Engineer: The target is a DUF1797 domain-containing protein from Bacillaceae: MKNEHVKNLLSELCYFDEVDITHTFSVDGIRILQVKCLNIDSQHIFELTYPDSDIVDFHSDIAEAEKAITSIISKGIPA

The starting binder is an antibody Fv, numbered sequentially along each chain: VH: QVQLVQSGAEVKKPGASVKVSCKAFGYTFLDYFIHWVRQAPGQGLEWVGWIHIRVLRTNYAQKFQGRVTMTRDTSISTAYMELSRLRSDDTAVYYCARDGLVFANLDIWGQGTMVTVSS VL: DIQMTQSPSSVSASVGDRVTIACRASESVSFWLNWYQQRPGKAPQLLIYAADDLESGVPSRFSGSGSGTDFTLTINSLQPEDFATYYCQQTDKLPSTFGGGTKLEIK

Predicted complex (target, then binder):
Amino acid sequence: MKNEHVKNLLSELCYFDEVDITHTFSVDGIRILQVKCLNIDSQHIFELTYPDSDIVDFHSDIAEAEKAITSIISKGIPA
Amino acid sequence: QVQLVQSGAEVKKPGASVKVSCKAFGYTFLDYFIHWVRQAPGQGLEWVGWIHIRVLRTNYAQKFQGRVTMTRDTSISTAYMELSRLRSDDTAVYYCARDGLVFANLDIWGQGTMVTVSS
Amino acid sequence: DIQMTQSPSSVSASVGDRVTIACRASESVSFWLNWYQQRPGKAPQLLIYAADDLESGVPSRFSGSGSGTDFTLTINSLQPEDFATYYCQQTDKLPSTFGGGTKLEIK
Repeated sequence: MKNEHVKNLLSELCYFDEVDITHTFSVDGIRILQVKCLNIDSQHIFELTYPDSDIVDFHSDIAEAEKAITSIISKGIPA
Repeated sequence: QVQLVQSGAEVKKPGASVKVSCKAFGYTFLDYFIHWVRQAPGQGLEWVGWIHIRVLRTNYAQKFQGRVTMTRDTSISTAYMELSRLRSDDTAVYYCARDGLVFANLDIWGQGTMVTVSS
Repeated sequence: DIQMTQSPSSVSASVGDRVTIACRASESVSFWLNWYQQRPGKAPQLLIYAADDLESGVPSRFSGSGSGTDFTLTINSLQPEDFATYYCQQTDKLPSTFGGGTKLEIK
């Protein structure tokens, strides 16, 4: 997925943050990670979770969230 | 330079509590987890738990649940770990470490704080 | 809890040798596996993250491999500064757990 498409998705998640939308990134039908936007102390925070893992990541900056998503997607792609 | 600087060594009696500090320099303190990891003399590493500074979520290993509290003071970029009802097998070096995010890698470590529990 | 078993517990080697250290998880941890180096009297330092990604500033003689339950740290052409204790860490499931360590000593 191209970086600008990820940025647009992240902006939409924060625009609709009151609807509790979660987006799932998948590669070849394998779920790689889920993202939602939280509102904490009037600040948008991206919560990243990973299927079948207890790992949770938080990013307050959209560019950092985009880099994290791109990085994990590239790692999760089968050889 | 990015670093974590911890408070000095502590000597405690069984049943007491200890509070170790971990001051962050050179990065945005609010944006990261801080993990606490301990190492008994001559032993390996043991994960105690983590705190996310901004979100104020914590997770503690089950063996410490009820005895450990992780907090922070954002005005001085400092994380804390308090361990109560100390016993001799809590004698260890306690490290704070920053989670690099994405891969839960601990990329920056404090110098460690020796906590000695002896009667 | 996921048990992390490192082998060997210690190894003696000479400068210039190639050393391989194994880490086995009691259940799959996918690629959520890190390696750390700890020199005597010092805090651990991150070497490898996500099973096979080299941390910035770490010499290329270090490499990681594996996925699932079986992982390997390899050090090619040992240098004097590489004599230390090495730990693997899984971060897939809470609580995060470390291997028991592998002490690398000068022969």

Where do they meet?

Analyst: All structures here are predictions, and effects on binding are computed from them, not measured. The site spans the target's strand residues Asp57 to His59, the loop from Tyr50 to Val56, and a helix bearing Ala68, Ile72 and Lys75. VH surrounds Phe58 and reaches the helix with CDR-H3, while VL covers the loop and Lys75. This Fv is our first template, the best design so far, on which each variant is built.

Engineer: What happens with VH Phe33→His and VH Arg54→Leu?

Analyst: Predicted binding is essentially unchanged, and the template stays. In CDR-H1, His33 keeps the contact with target Phe58 but loses Val56. In CDR-H2, Leu54 still rests against target Ile45 but cannot make arginine's hydrogen bond to Gln43. VH Val102 also loses its backbone hydrogen bond to target Asp57, so none of these lost contacts seems essential.

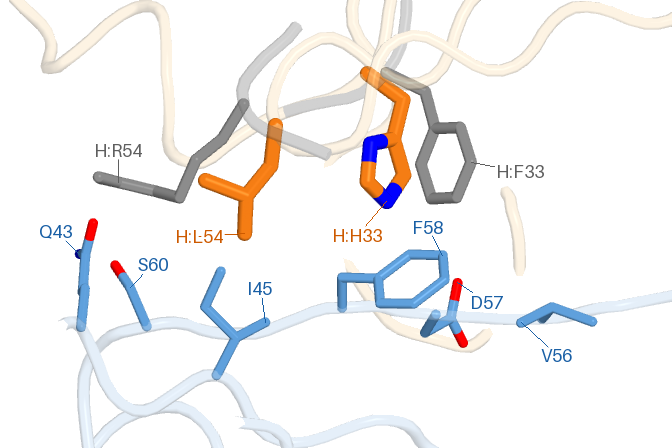
VH Arg54→Leu and Phe33→His near target Gln43, Ile45, Val56 and Phe58, with old side chains gray, new ones orange and target residues blue. These views use one predicted model apiece and draw its polar contacts as dashes; a bond that most other predictions lack is treated as absent in the text.

Engineer: And VH Val102→His with VL Thr91→Met?

Analyst: That variant ranks far lower, with no reliable placement on the target. In the template, Val102 of CDR-H3 sits against target Ala68 and Ile72, while Thr91 of CDR-L3 grazes target Ser53 and Ile55. Both replacements are larger, so either could crowd the interface.

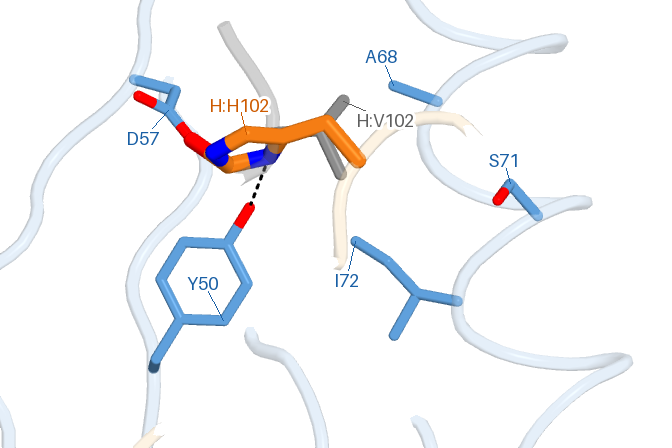
VH Val102→His beside target Asp57, Ala68 and Ile72.

Engineer: How about VH His52→Tyr with VL Phe31→Ala?

Analyst: The pair is predicted to be very damaging, and the complex becomes uncertain. His52 in CDR-H2 normally touches target Phe58, and Phe31 in CDR-L1 covers target Ile72 and Lys75. Tyrosine may be too large, or alanine may remove needed nonpolar surface.

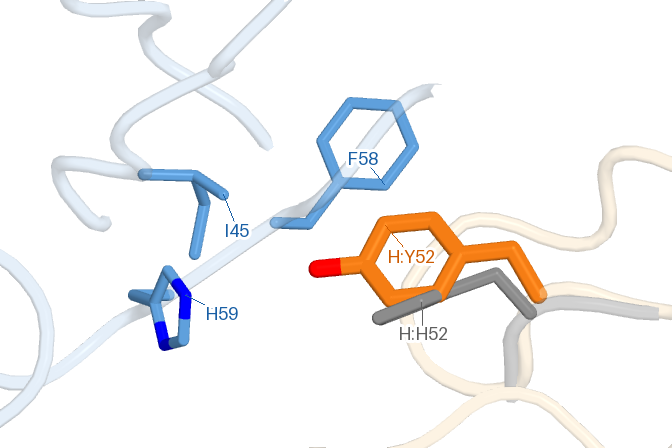
VH His52→Tyr, laid onto the template's pose, near target Ile45, Phe58 and His59.

Engineer: What does VH Leu101→Trp do?

Analyst: It is predicted to bind much worse. This CDR-H3 leucine lies against target His59. No dependable pose emerges with tryptophan, which suggests that its broad, rigid ring does not fit there.

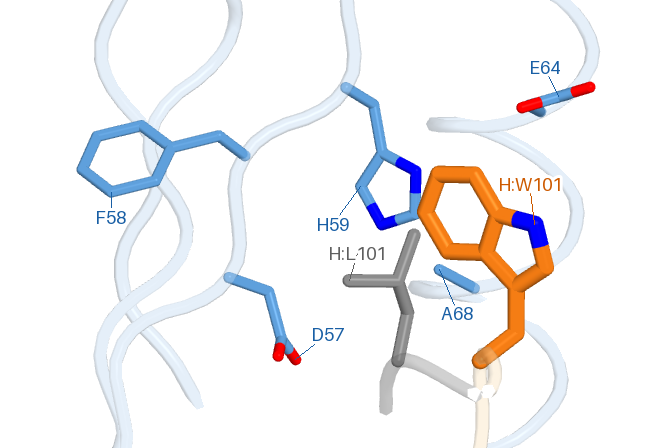
VH Leu101→Trp, overlaid on the template's pose, near target His59, Glu64 and Ala68.

Engineer: And VL Asp52→Asn with VL Lys93→Phe?

Analyst: Predicted binding is sharply reduced, leaving the new contacts unresolved. VL Asp52 in CDR-L2 forms a salt bridge with target Lys75, and Lys93 in CDR-L3 donates a hydrogen bond to the backbone of the target's own Asp52. Asparagine lacks the charge and phenylalanine lacks the donor, so either loss could matter.

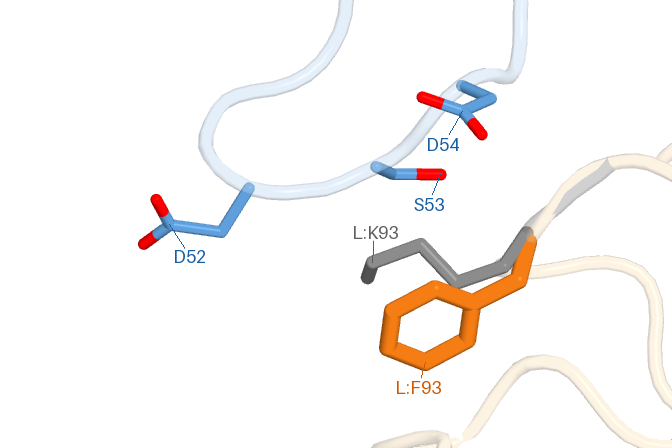
VL Lys93→Phe, placed on the template's pose, beside target Asp52, Ser53 and Asp54.

Engineer: How does VH Asp31→Asn fare?

Analyst: It ranks far lower. Asp31 in CDR-H1 hydrogen-bonds to target Ser60, and the variant has no trustworthy pose. Asparagine is nearly the same size, which points to the lost charge or altered hydrogen bonding.

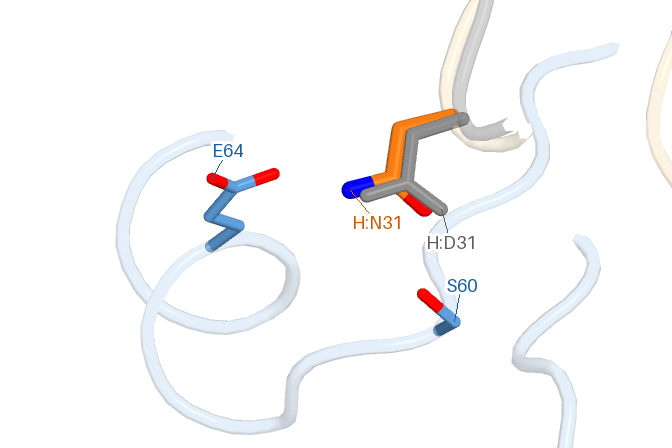
VH Asp31→Asn, laid onto the template's pose, near target Ser60 and Glu64.

Engineer: What about VH Val102→Leu?

Analyst: This mutation is computed to be strongly unfavorable. Valine fits against target Ala68 and Ile72 while its backbone bonds to Asp57, but with leucine the Fv cannot be placed with confidence. Since leucine is also nonpolar, the likely problem is limited room, consistent with the histidine variant.

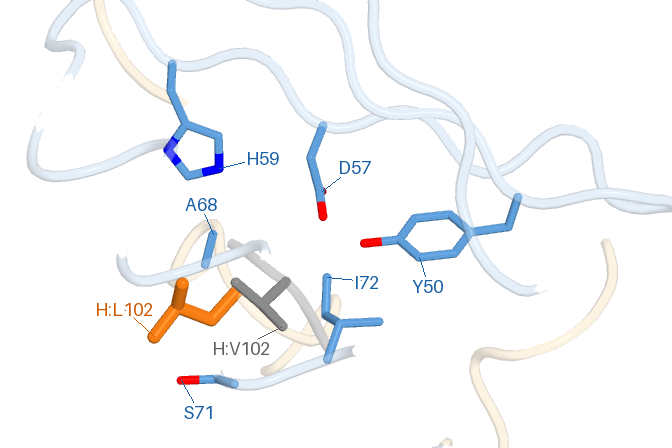
VH Val102→Leu among target Asp57, Ala68, Ser71 and Ile72.

Engineer: And VL Phe31→Leu with VL Leu94→Phe?

Analyst: Predicted binding is reduced. Leu31 keeps target Lys75 but trades Ile72 for Ile77 and Pro78. Phe94 in CDR-L3 retains leucine's packing and backbone hydrogen bond with target Asp54. Meanwhile VH Val102 loses its hold on target Asp57, Ala68 and Ile72, so the cost may come from disturbing CDR-H3's fit.

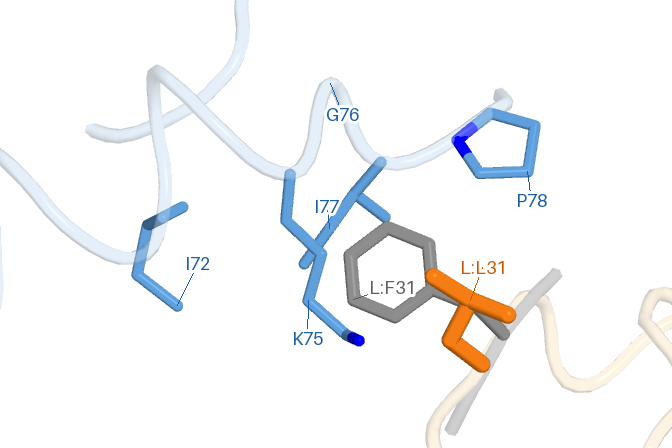
VL Phe31→Leu near target Ile72, Lys75, Ile77 and Pro78.

Engineer: What about VH Val102→Thr with VL Asp92→Ile?

Analyst: This variant ranks higher and becomes the template. Threonine, shaped like valine but more polar, gives up valine's contacts and only brushes target Ser71. Ile92 in CDR-L3 loses aspartate's side-chain hydrogen bond to target Ser53, but still leans on it and keeps the backbone bonds to Ser53 and Asp54. VL Ser30 and Phe31 gain contact with target Pro78, while VL Trp32 loses Ile72. Removing a negative charge near target Asp52 and Asp54 may help, though neither mutation can be credited alone.

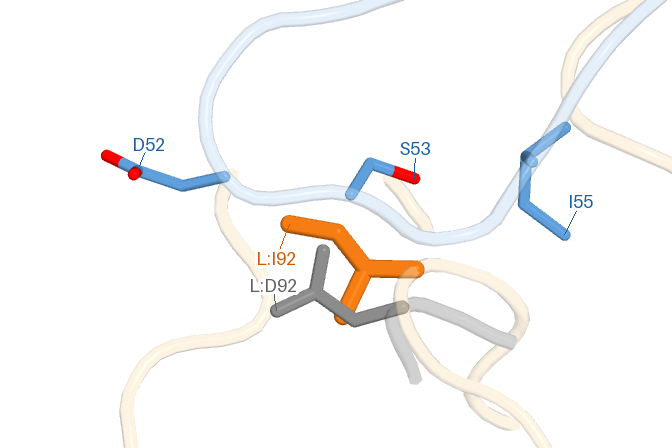
VL Asp92→Ile beside target Asp52, Ser53 and Ile55.

Engineer: What does VH Asp31→Asn do on this template?

Analyst: It is predicted to bind worse. Asn31 keeps the hydrogen bond to target Ser60, while the distant VL Ser30 loses target Pro78. The local contacts don't explain the drop, but setbacks on both templates suggest that the carboxylate matters.

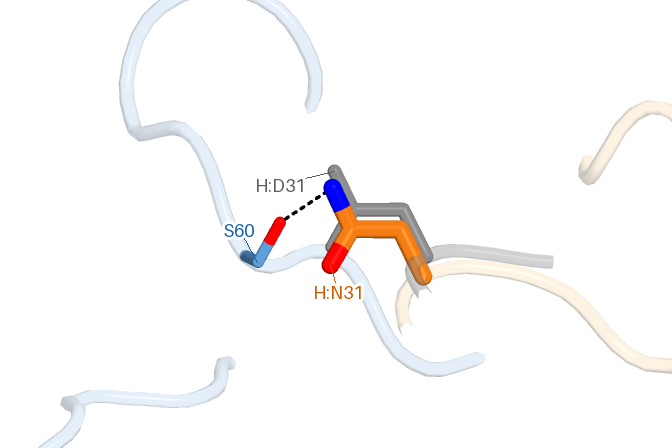
VH Asp31→Asn next to target Ser60.

Engineer: And VH Phe103→Leu with VL Trp32→Tyr?

Analyst: They are predicted to be tolerated, with no clear gain, so neither is kept. Position 103 in CDR-H3 leaves target Ile72 and Lys75 for Tyr50 and a backbone hydrogen bond to Asp57. The smaller Tyr32 in CDR-L1 keeps target Ile55 but loses Tyr50. VH Leu101 also parts from target His59, and VL Phe31 from Pro78. The new contacts may offset these losses.

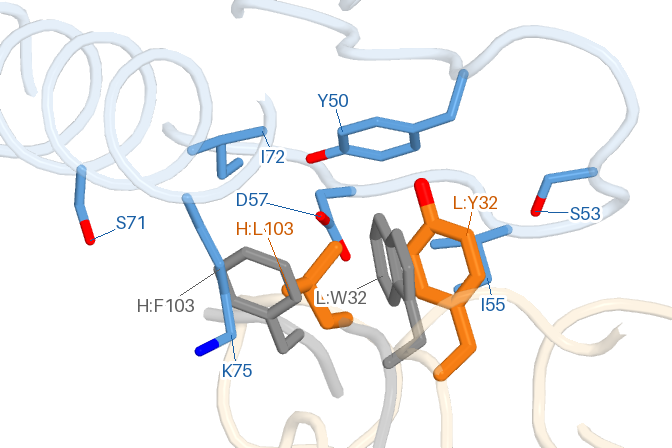
VH Phe103→Leu and VL Trp32→Tyr with target Tyr50, Ile55, Asp57, Ile72 and Lys75.

Engineer: How about VH Val55→Ala with VL Lys93→Arg?

Analyst: The pair is computed to be unfavorable. Val55 in CDR-H2 nestles against target Ile40 and Phe58, whereas alanine scarcely reaches Phe58. Arg93 preserves the hydrogen bond to the backbone of target Asp52. Lost hydrophobic packing is the likelier cause, although arginine could contribute.

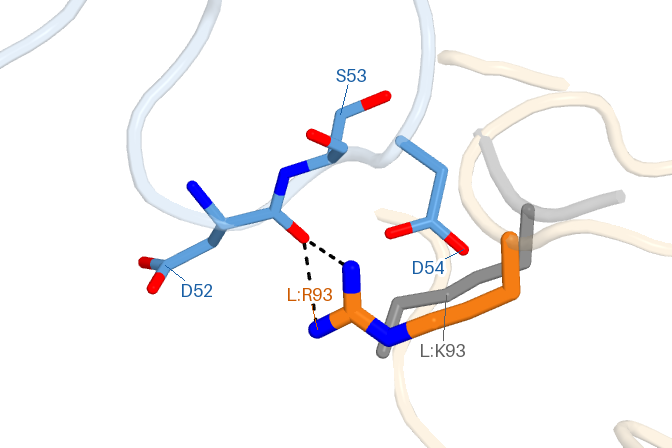
VL Lys93→Arg near target Asp52, Ser53 and Asp54.

Engineer: What happens with VH Phe33→Trp and VH His52→Phe?

Analyst: Predicted binding is greatly reduced, and no convincing complex forms. Both original residues touch target Phe58, with Phe33 also meeting Val56. Enlarging both rings may overfill that space. The earlier variant with a larger ring at VH 52 also ranks far lower, but neither isolates that position.

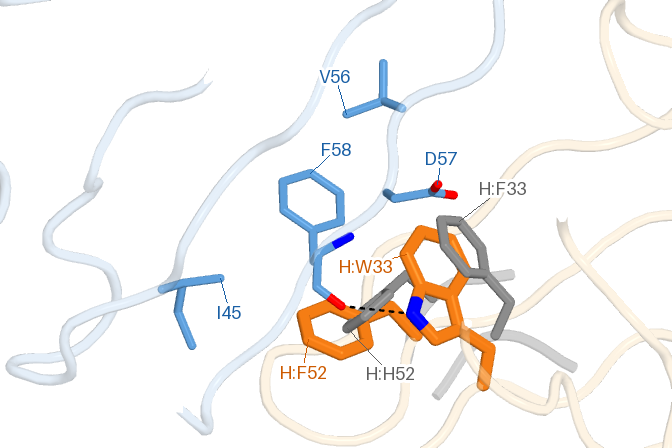
VH Phe33→Trp and His52→Phe, overlaid on the template's pose, around target Val56 and Phe58.

Engineer: And VL Leu33→Phe?

Analyst: It ranks about the same and is not carried forward. Neither side chain at this CDR-L1 position makes lasting contact with the target, which probably explains the indifference.

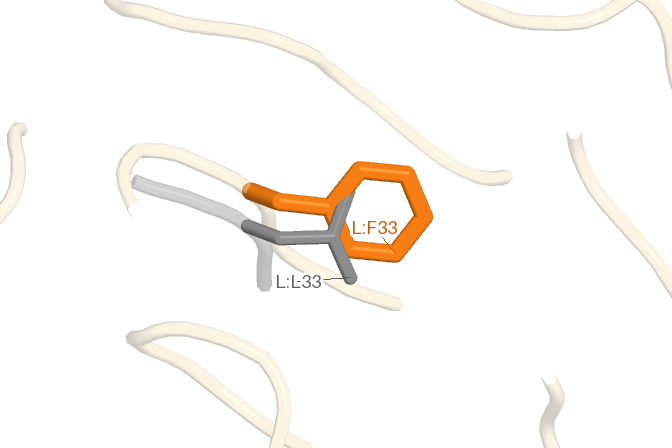
VL Leu33→Phe, with no target residue close enough to be drawn.

Engineer: What does VH Asp99→Gln do?

Analyst: It is predicted to bind much better and becomes the template. Asp99 in CDR-H3 has no stable target contact, whereas glutamine hydrogen-bonds to target Asp57. The longer, neutral amide can donate to that carboxylate and probably relieves repulsion between the two acids. VH Thr102 now settles against target Ala68 and Ile72, and VH Leu101 exchanges its packing against His59 for a backbone hydrogen bond. The gain comes despite VL Phe31 losing target Pro78 and VL Ile92 losing its backbone bond to Ser53.

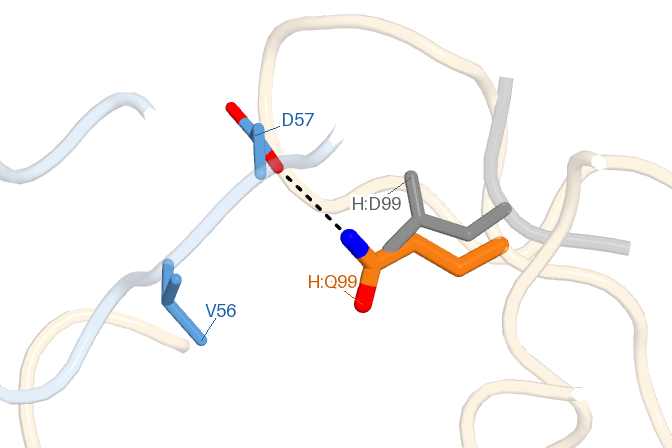
VH Asp99→Gln beside target Val56 and Asp57.

Engineer: Which design is best overall?

Analyst: The one carrying VH Asp99→Gln, VH Val102→Thr and VL Asp92→Ile. It ranks far higher than the start and has a confidently predicted interface: VH: QVQLVQSGAEVKKPGASVKVSCKAFGYTFLDYFIHWVRQAPGQGLEWVGWIHIRVLRTNYAQKFQGRVTMTRDTSISTAYMELSRLRSDDTAVYYCARQGLTFANLDIWGQGTMVTVSS VL: DIQMTQSPSSVSASVGDRVTIACRASESVSFWLNWYQQRPGKAPQLLIYAADDLESGVPSRFSGSGSGTDFTLTINSLQPEDFATYYCQQTIKLPSTFGGGTKLEIK

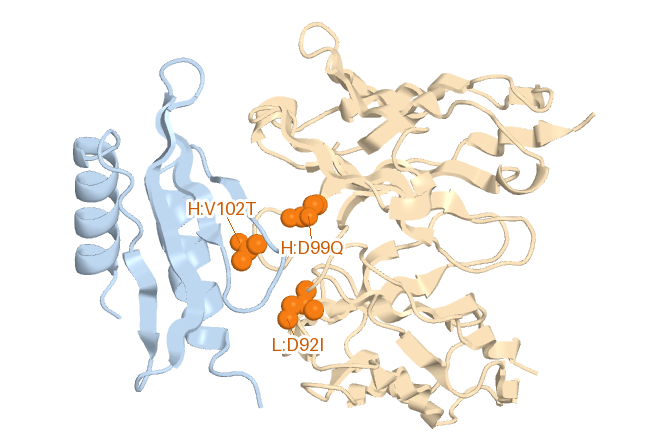
The final complex, with the target pale blue, the binder pale orange and side chains that differ from the start as orange spheres.

Engineer: So what does this target want from a binder?

Analyst: The predictions favor a neutral hydrogen-bond donor at VH 99 facing target Asp57, the clearest single gain, and an aspartate at VH 31 by target Ser60. Around target Phe58, they favor close packing from VH Phe33, His52, Val55 and Arg57, with that arginine also pairing with target Glu47. Against the helix, they favor a small, beta-branched residue at VH 102, a ring at VL 31, and the acidic VL Asp52 and Asp53 around target Lys75. The target's loop is held by backbone bonds from VL 92 and 94, with a nonpolar side chain acceptable at 92.

They disfavor extra bulk at VH 101 and 102, and neutralizing VH Asp31. Paired mutations also caution, less conclusively, against larger rings at VH 52, trimming VH Val55 or VL Phe31, and removing the charges at VL 52 and 93.